Student: The target is the RNA chaperone Hfq from Sphingomicrobium: MPDKPLDLQNKMLNHCRREGVAVSIYLLKGVRLQGTIGGFDPYVMTLKRDGQEQLIYKHGIATLTARIDAELLDGSGASGEGMQQAFLDRAVGQAVDAFLLSGVRLNGKLVAHDRYTVILDGGDGELQLIYKHALSSLSGARR

The starting antibody Fv, numbered sequentially along each chain, is: VH: EVQLVESGGGLVQPGGSLRLSCAASGYTVKYSPIHWVRQAPGKGLEWVARVQLGLGSTSYNQKFKGRFTLSVDNSKNTAYLQMNSLRAEDTAVYYCARSIGDWWGQGTLVTVSS VL: DIQMTQSPSSLSASVGDRVTITCRSSQSLTYGSGYNDLHWYQQKPGKAPKLLIYTDNKLQSGVPSRFSGSGSGTDFTLTISSLQPEDFATYFCSQQQSGKQTFGQGTKVEIK

Modelled complex:
């Protein structure tokens, strides 16, 4: 059952849909798609471009990027349990490196996380929503 | 501590022009969507237009087609609403609001009267 | 464009009453399972609107718990479970899609 206070993926997706914000979607195999979000549910989203709409399955997505203010995605960072939760909770607000299964390295400040995603602020004005199924590893704050 | 401050309202004759400003502060303003919403005396809320700070992308209510245009000055985190060919029915308080309206300015009055 | 219709346009109620206001849209506002993108605002005379409820049923920070939202598809309800003197105001619903927004015409709540 999804935890409503931690539904940050849906906040980001709905903000992009509602405001018509341009997004880039990177698929697991490296294909880049661009457009605006038409809608979404737990399993899929639609991407609109040039009067056309395509269905994209979330399990095939590695990352989604958009230019939005991180403050607009504020959610409760409610405590949870387990090693993943504890590690990620300590890393919020800190610089992290995320290594994708593809071998790509992403870096940025960890803004938030939920059951299925983490969100990085890359420092050049883009937020990166990363699906955990695409992550190989994530290292926390530098020592 | 978020603030949105409208300015530029006043009395103008029919056919005239005004430029309204919405200055955003009190947070790290970069890509905030800013919506203009107006309210005629005794009437409800009417959406006018929206601009995304930083990028300058816009959406307009078709009712105001060609008369109202938006622009931004990102160095001042300010959105502008240029209103041309004003009519008496454009008399209203003009608000700016962030995103879904989690923050609103206090409004600026535009009166169009001869 | 999506049309938003509120009812009633006005009502009178006593302190302590349960008040309901409805908002109907011309198209579904349900974007995914249980994700209803409909917002409620309160406006007092001479003041800017204030967000009460967002995304159908989520309470904005600082808003009393006597306010609640419900609904799906095209039909939505704002409920005030026990009306207080400070709730005398006009209430609006709204929706947004692709950077465009529509408001309902408003419901004036008078305490009597």
């Amino acid at each position: 059952m999804p935890d409503k206070p931690l539904d940050l993926q849906n906040k980001m997706l709905n903000h992009c849909r509602r405001e018509g914000v341009a997004v880039s979607i990177y698929l697991l195999k490296g294909v880049r798609l661009q457009g605006t979000i038409g809608g979404f549910d737990p399993y899929v989203m639609t991407l609109k471009r040039d009067g056309q709409e395509q269905l994209i399955y979330k399990h095939g997505i590695a990352t989604l990027t958009a230019r939005i203010d991180a403050e607009l995605l504020d959610g409760s960072g409610a405590s949870g349990e387990g090693m993943q939760q504890a590690f990620l909770d300590r890393a919020v607000g800190q610089a992290v490196d995320a290594f994708l299964l593809s071998g790509v390295r992403l870096n940025g400040k960890l803004v938030a996380h939920d059951r299925y995603t983490v969100i990085l602020d890359g420092g050049d004005g883009e937020l990166q929503l990363i699906y955990k199924h695409a992550l190989s590893s994530l290292s926390g704050a530098r020592r | 501590e978020v603030q949105l401050v409208e300015s530029g309202g006043g009395l103008v004759q029919p056919g005239g022009s005004l430029r309204l400003s919405c200055a955003a502060s009190g947070y790290t303003v970069k890509y905030s969507p800013i919506h203009w919403v107006r309210q005629a005396p005794g009437k409800g809320l009417e959406w006018v237009a929206r601009v995304q700070l930083g990028l300058g992308s816009t959406s307009y209510n078709q009712k105001f087609k060609g008369r109202f245009t938006l622009s931004v000055d990102n160095s001042k985190n300010t959105a502008y609403l240029q209103m041309n060919s004003l009519r008496a029915e454009d008399t209203a308080v003009y608000y700016c609001a962030r995103s879904i309206g989690d923050w609103w300015g206090q409004g600026t009055l535009v009166t169009v009267s001869s | 464009d999506i049309q938003m219709t509120q009812s009633p346009s006005s009502l009178s109620a006593s302190v302590g009453d349960r008040v309901t206001i409805t908002c109907r849209s011309s198209q579904s506002l349900t974007y995914g399972s249980g994700y209803n993108d409909l917002h409620w605002y309160q406006q007092k005379p001479g003041k800017a609107p204030k967000l009460l409820i967002y995304t159908d049923n989520k309470l904005q920070s600082g808003v009393p718990s006597r306010f609640s939202g419900s609904g799906s598809g095209t039909d939505f309800t704002l409920t005030i479970s026990s009306l207080q003197p400070e709730d005398f105001a006009t209430y609006f619903c709204s929706q947004q899609q692709s950077g465009k927004q529509t408001f309902g015409q408003g419901t004036k709540v008078e305490i009597k």

Tutor: All structures and outcomes here are computed rather than measured, with each effect judged by comparing predicted interfaces.

Student: What does light-chain Tyr31Trp + Asp37Ser do?

Tutor: By the model, this mutant is far less likely to bind. Light-chain Tyr31 rests against the target's Arg17, while Asp37 hydrogen-bonds to its Asn14 and forms salt bridges with Arg17 and Arg18. The mutant has no reliable placement. Losing that negative charge may matter, but so may the bulkier ring.

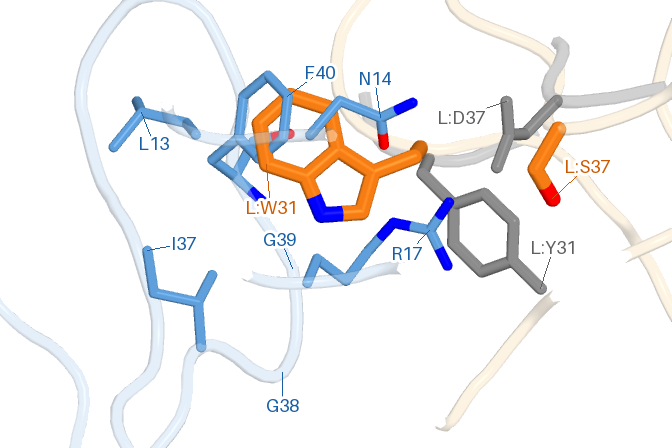
Light-chain Tyr31Trp + Asp37Ser overlaid near the target's Asn14 and Arg17, with old side chains gray, new ones orange and target residues blue. Each close-up shows one of several predicted models, with close polar atoms joined by dashes; the text counts only contacts that most of the models share.

Student: And heavy-chain Ser99Gly + light-chain Ser33Asp?

Tutor: Binding is predicted to be more likely, so this becomes the current lead. Light-chain Ser33 only grazes the target's Pro42, whereas Asp33 meets Leu6 and hydrogen-bonds to Asn10 and, through its backbone, Lys4. Heavy-chain position 99 contributes little contact either way, so the aspartate is the likelier cause.

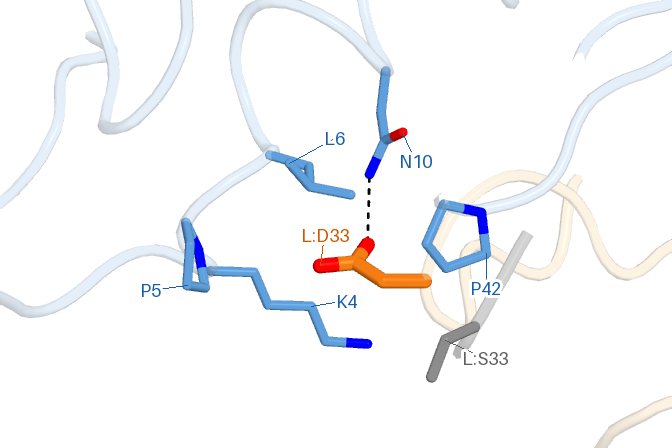
Light-chain Ser33Asp near the target's Lys4, Leu6 and Asn10.

Student: What about heavy-chain Pro33Phe + light-chain Gln96Gly?

Tutor: The model makes it more likely to bind, and both swaps join the current lead. Heavy-chain Phe33 keeps proline's contacts with the target's His15 and Glu19 and adds Val21, a nonpolar partner suited to its ring. Light-chain Gly96 gives up contact with the target's Arg18 but retains the backbone hydrogen bond to Arg17. Either swap could be responsible.

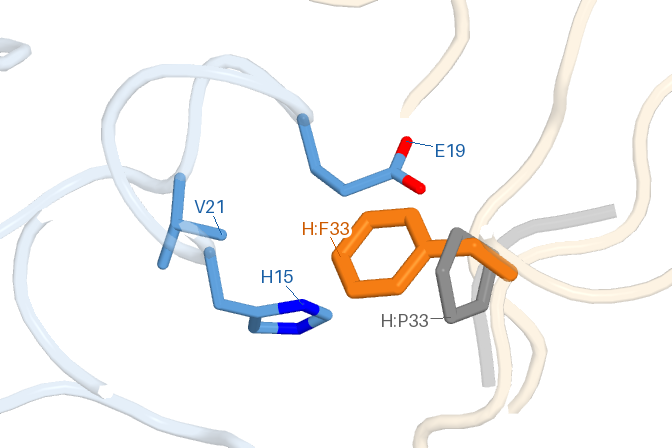
Heavy-chain Pro33Phe beside the target's His15, Glu19 and Val21.

Student: Heavy-chain Thr28Ser + Lys30Arg?

Tutor: The predicted chance of binding is about the same, so the lead stays. Heavy-chain Ser28 trades threonine's hydrogen bonding with the target's Glu71 for bonding with Asp69. Arg30, like the lysine, only skims that aspartate.

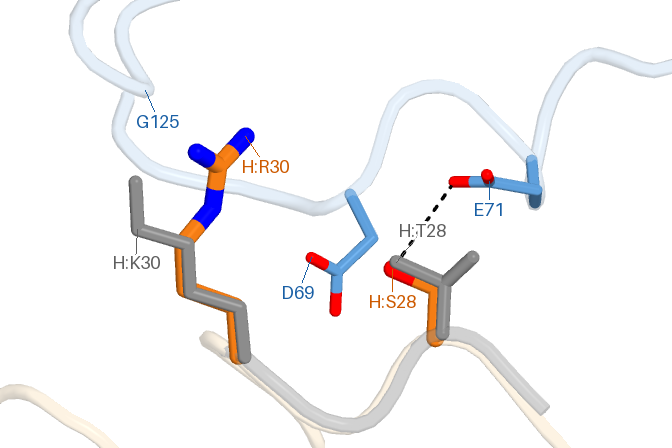
Heavy-chain Thr28Ser + Lys30Arg near the target's Asp69 and Glu71.

Student: Heavy-chain Thr28Ser + light-chain Tyr35Asp?

Tutor: The model finds it about as likely to bind as the lead, which stands. Heavy-chain Ser28 still meets the target's Glu71. Light-chain Tyr35 lies against the target's Asn10, Lys11 and Asn14, while Asp35 makes no lasting contact, so that ring seems dispensable here.

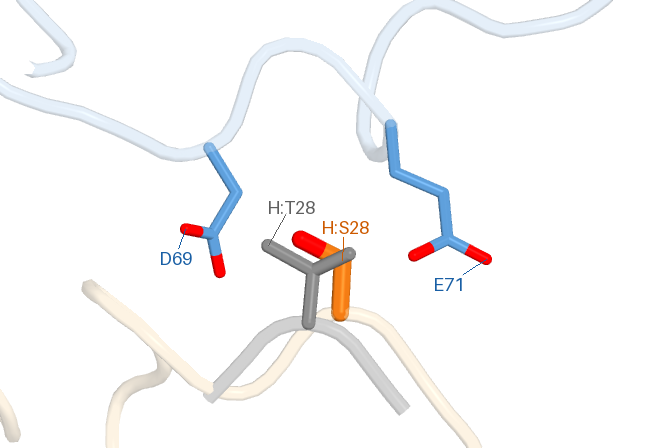
Heavy-chain Thr28Ser near the target's Asp69 and Glu71.

Student: How does heavy-chain Thr28Ser + Leu55Val fare?

Tutor: Predicted binding is essentially unchanged, and neither swap is kept. Heavy-chain Ser28 touches the target's Glu71 without hydrogen bonding, and Val55 leans on the target's Arg67 as leucine does. Both sites appear to accept a smaller, similar side chain.

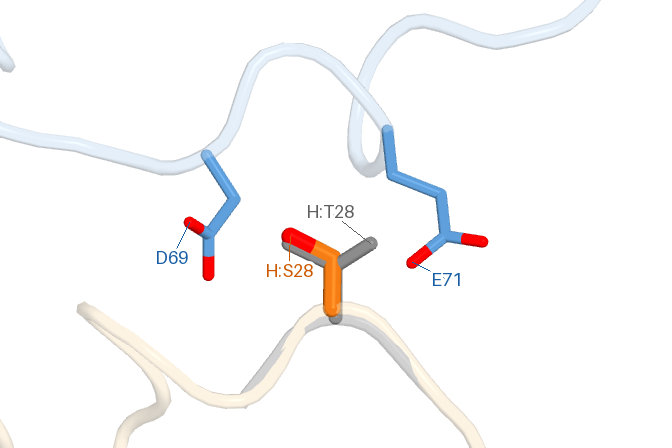
Heavy-chain Thr28Ser beside the target's Asp69 and Glu71.

Student: Heavy-chain Gly99Ser + Ile100Leu?

Tutor: It is no more or less likely to bind, by the model, so the lead holds. Heavy-chain Ser99 gains hydrogen bonds to the target's Arg18 and Glu19, and Leu100 takes over isoleucine's contact with Arg18. Restoring serine at no apparent cost supports light-chain Asp33 as the source of the earlier gain.

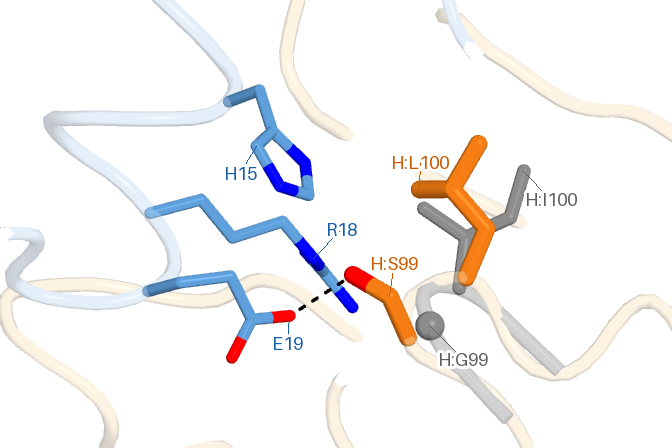
Heavy-chain Gly99Ser + Ile100Leu near the target's Arg18 and Glu19.

Student: Heavy-chain Thr28Arg + light-chain Asp33Lys?

Tutor: Binding becomes much less likely in the prediction. Heavy-chain Arg28 forms salt bridges with the target's Glu71 and Asp74 but approaches its like-charged Lys109, and heavy-chain Tyr31 and Ser32 lose their backbone bonds to the target's Asp69. Light-chain Lys33 loses contact with the target's Leu6. Either new positive charge may be poorly placed.

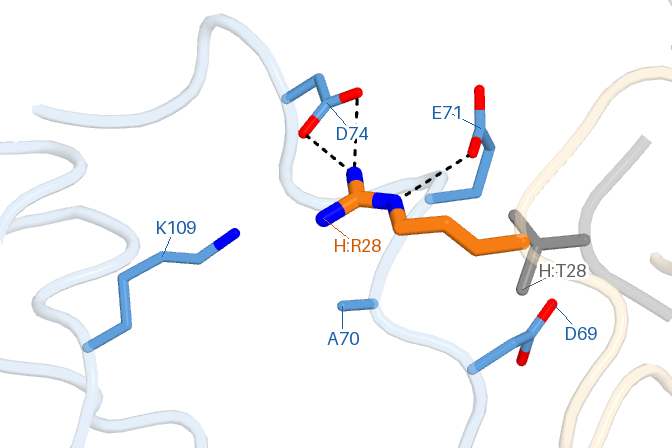
Heavy-chain Thr28Arg among the target's Glu71, Asp74 and Lys109.

Student: What happens with heavy-chain Ile100Tyr + light-chain Gly96Phe?

Tutor: The model rates it less likely to bind. Both rings lie against the target's Arg18, which isoleucine already contacts, while light-chain Tyr31 loses its hydrogen bond to the target's Arg17. The added bulk may disturb the neighboring fit.

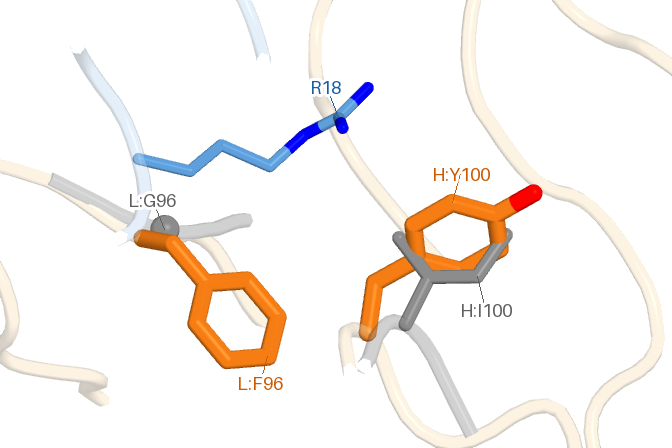
Heavy-chain Ile100Tyr + light-chain Gly96Phe around the target's Arg18.

Student: Heavy-chain Lys30Arg + Leu55Val?

Tutor: This pair is more likely to bind, by the model, and becomes the current lead. Heavy-chain Arg30 now forms a salt bridge with the target's Asp69, Val55 keeps the contact with Arg67, and heavy-chain Phe33 trades the target's His15 for Ile68. The bridge plausibly helps, but each swap was neutral alongside Thr28Ser, so neither earns sole credit.

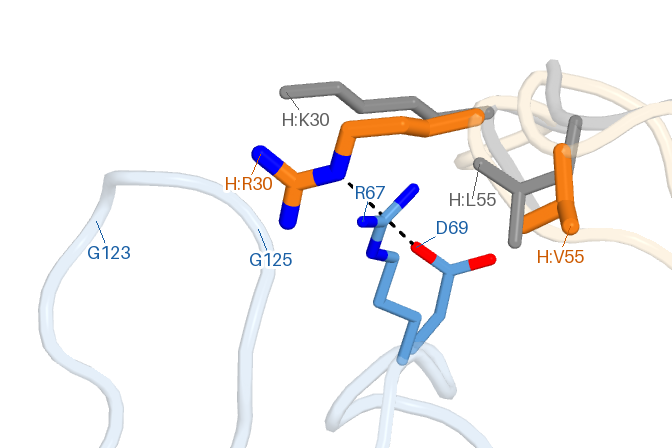
Heavy-chain Lys30Arg + Leu55Val near the target's Arg67 and Asp69.

Student: Heavy-chain Thr28Ile + Phe33Tyr?

Tutor: The predicted likelihood of binding falls. Heavy-chain Ile28 lacks threonine's hydroxyl and hardly reaches the target's Asp69 and Glu71. Tyr33 regains the target's His15 but loses Ile68. This may reflect a nonpolar group facing acids, a hydroxyl facing a nonpolar patch, or both.

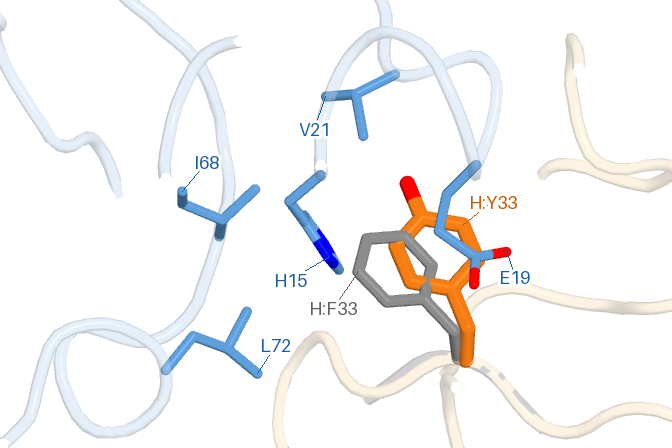
Heavy-chain Phe33Tyr near the target's His15, Val21 and Ile68.

Student: Light-chain Gly32Arg + Asp37Tyr?

Tutor: The model considers binding far less likely. Light-chain Gly32 pairs backbone to backbone with the target's Phe40, and Asp37 bridges its Arg17 and Arg18, whereas the mutant finds no convincing pose. Arginine may crowd that close approach, and tyrosine cannot supply the charge.

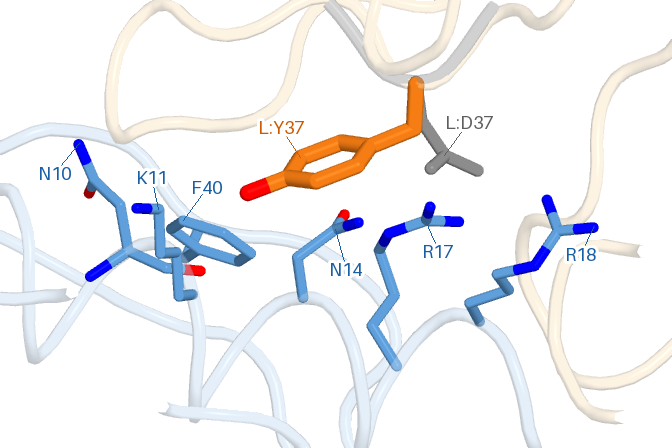
Light-chain Asp37Tyr overlaid near the target's Asn14, Arg17 and Arg18.

Student: And light-chain Tyr31Lys + Ser98Thr?

Tutor: Its predicted chance of binding drops sharply. Light-chain Tyr31 hydrogen-bonds to the target's Arg17 and touches Phe40, and Ser98 bonds with the backbone of Arg17 and Arg18. The mutant's position is uncertain, so I can only infer repulsion between lysine and arginine, or crowding by threonine's branch.

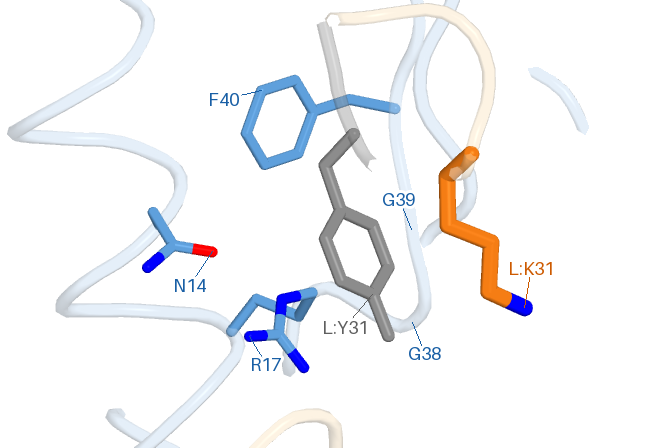
Light-chain Tyr31Lys overlaid near the target's Arg17 and Phe40.

Student: Heavy-chain Arg30Tyr + light-chain Tyr35Ala?

Tutor: This mutant is much less likely to bind, by the model. It removes the heavy-chain salt bridge to the target's Asp69 and the light-chain ring beside the target's Asn10, Lys11 and Asn14, and no dependable pose emerges. Earlier designs manage without one or the other, so their absence alone explains this poorly.

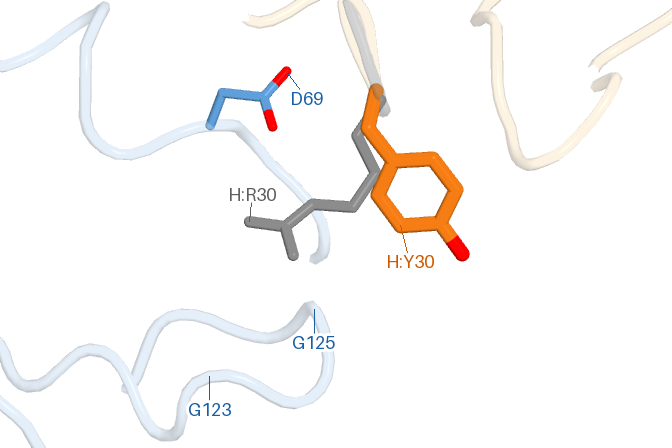
Heavy-chain Arg30Tyr overlaid near the target's Asp69 and Gly125.

Student: Light-chain Gly96Gln + Gln97Leu?

Tutor: Binding is less likely, the model says. Light-chain Gln96 adds hydrogen bonds to the target's Arg18 and Glu19, but Leu97 merely rests against Arg17, losing glutamine's bonds to that residue and the Gly38 backbone. That polar loss, or renewed bulk at 96, may outweigh the additions.

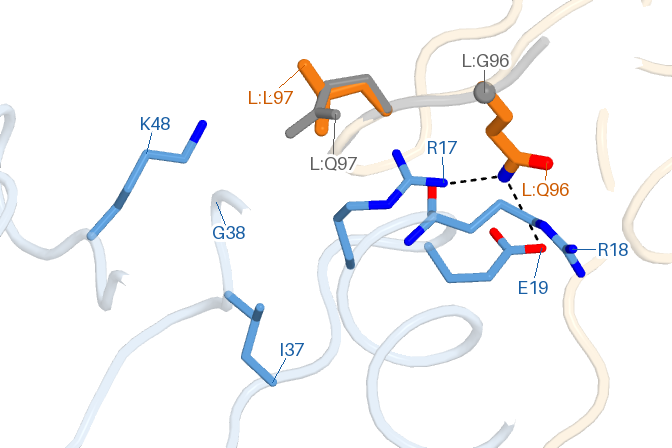
Light-chain Gly96Gln + Gln97Leu near the target's Arg17, Arg18 and Gly38.

Student: What of light-chain Gly32Ser + Gly99Thr?

Tutor: The prediction is that it is far less likely to bind. Light-chain Gly32 and Gly99 bond with the backbone of the target's Phe40 and Arg18, respectively, and the mutant cannot be placed with confidence. One or both sites may need glycine's compactness or flexibility.

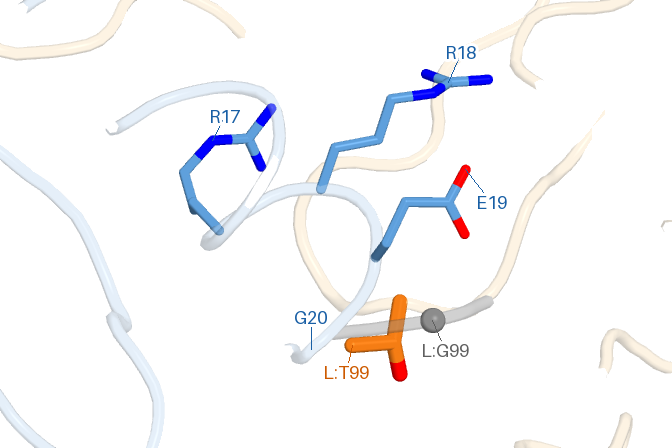
Light-chain Gly99Thr overlaid near the target's Arg18 and Glu19.

Student: Light-chain Gln97Leu + Ser98Asp?

Tutor: By the model, binding is much less likely. Light-chain Leu97 again loses the bond to the target's Gly38, and Asp98 has no stable contact, giving up serine's backbone pairing with the target's Arg17 and Arg18. Nearby arginines apparently do not guarantee that an acid will fit.

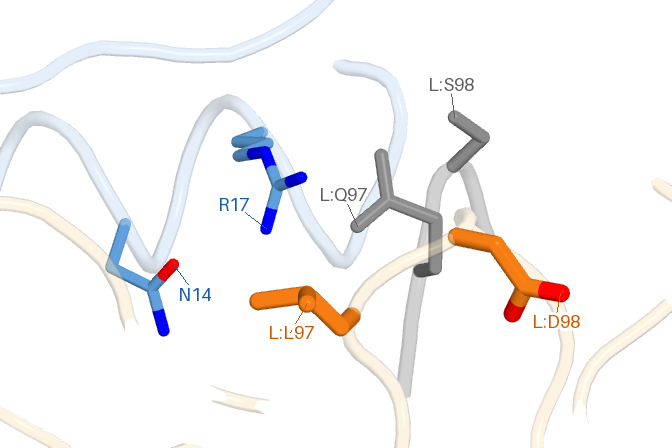
Light-chain Gln97Leu + Ser98Asp near the target's Asn14 and Arg17.

Student: Which design is best overall?

Tutor: The current lead, which the model finds far more likely to bind than the start, with a confidently predicted interface. It carries heavy-chain Lys30Arg + Pro33Phe + Leu55Val + Ser99Gly and light-chain Ser33Asp + Gln96Gly: VH: EVQLVESGGGLVQPGGSLRLSCAASGYTVRYSFIHWVRQAPGKGLEWVARVQLGVGSTSYNQKFKGRFTLSVDNSKNTAYLQMNSLRAEDTAVYYCARGIGDWWGQGTLVTVSS VL: DIQMTQSPSSLSASVGDRVTITCRSSQSLTYGDGYNDLHWYQQKPGKAPKLLIYTDNKLQSGVPSRFSGSGSGTDFTLTISSLQPEDFATYFCSQGQSGKQTFGQGTKVEIK

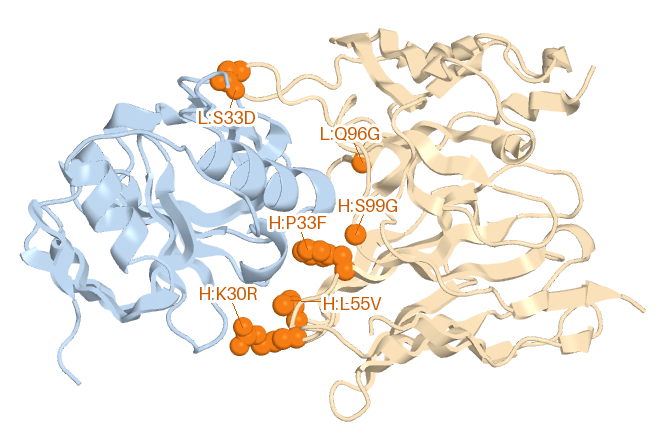
The final complex, with the target pale blue, the binder pale orange and changed side chains as orange spheres.

Student: So what does this target want from a binder?

Tutor: The predictions favor a close fit around its helical Arg17 and Arg18. On the light chain, that means acidic Asp37, aromatic Tyr31, polar Gln97 and small residues at 32, 96, 98 and 99 for backbone bonding, with Asp33 reaching the target's Leu6 and Asn10.

Heavy-chain His35 and Arg50 provide polar partners for the target's Glu19, and Phe33 covers its nonpolar Val21 and Ile68. The target's Asp69 and Glu71 suit heavy-chain Arg30 and a small hydroxyl residue at 28, with heavy-chain Tyr31 lying along that loop. Medium aliphatic side chains suffice at heavy-chain 55 and 100.

Though drawn from paired swaps, the predictions argue against removing light-chain Asp37, enlarging the light-chain glycines, crowding the target's Arg18 with rings, or putting positive charges at light-chain 31 and 33 or heavy-chain 28.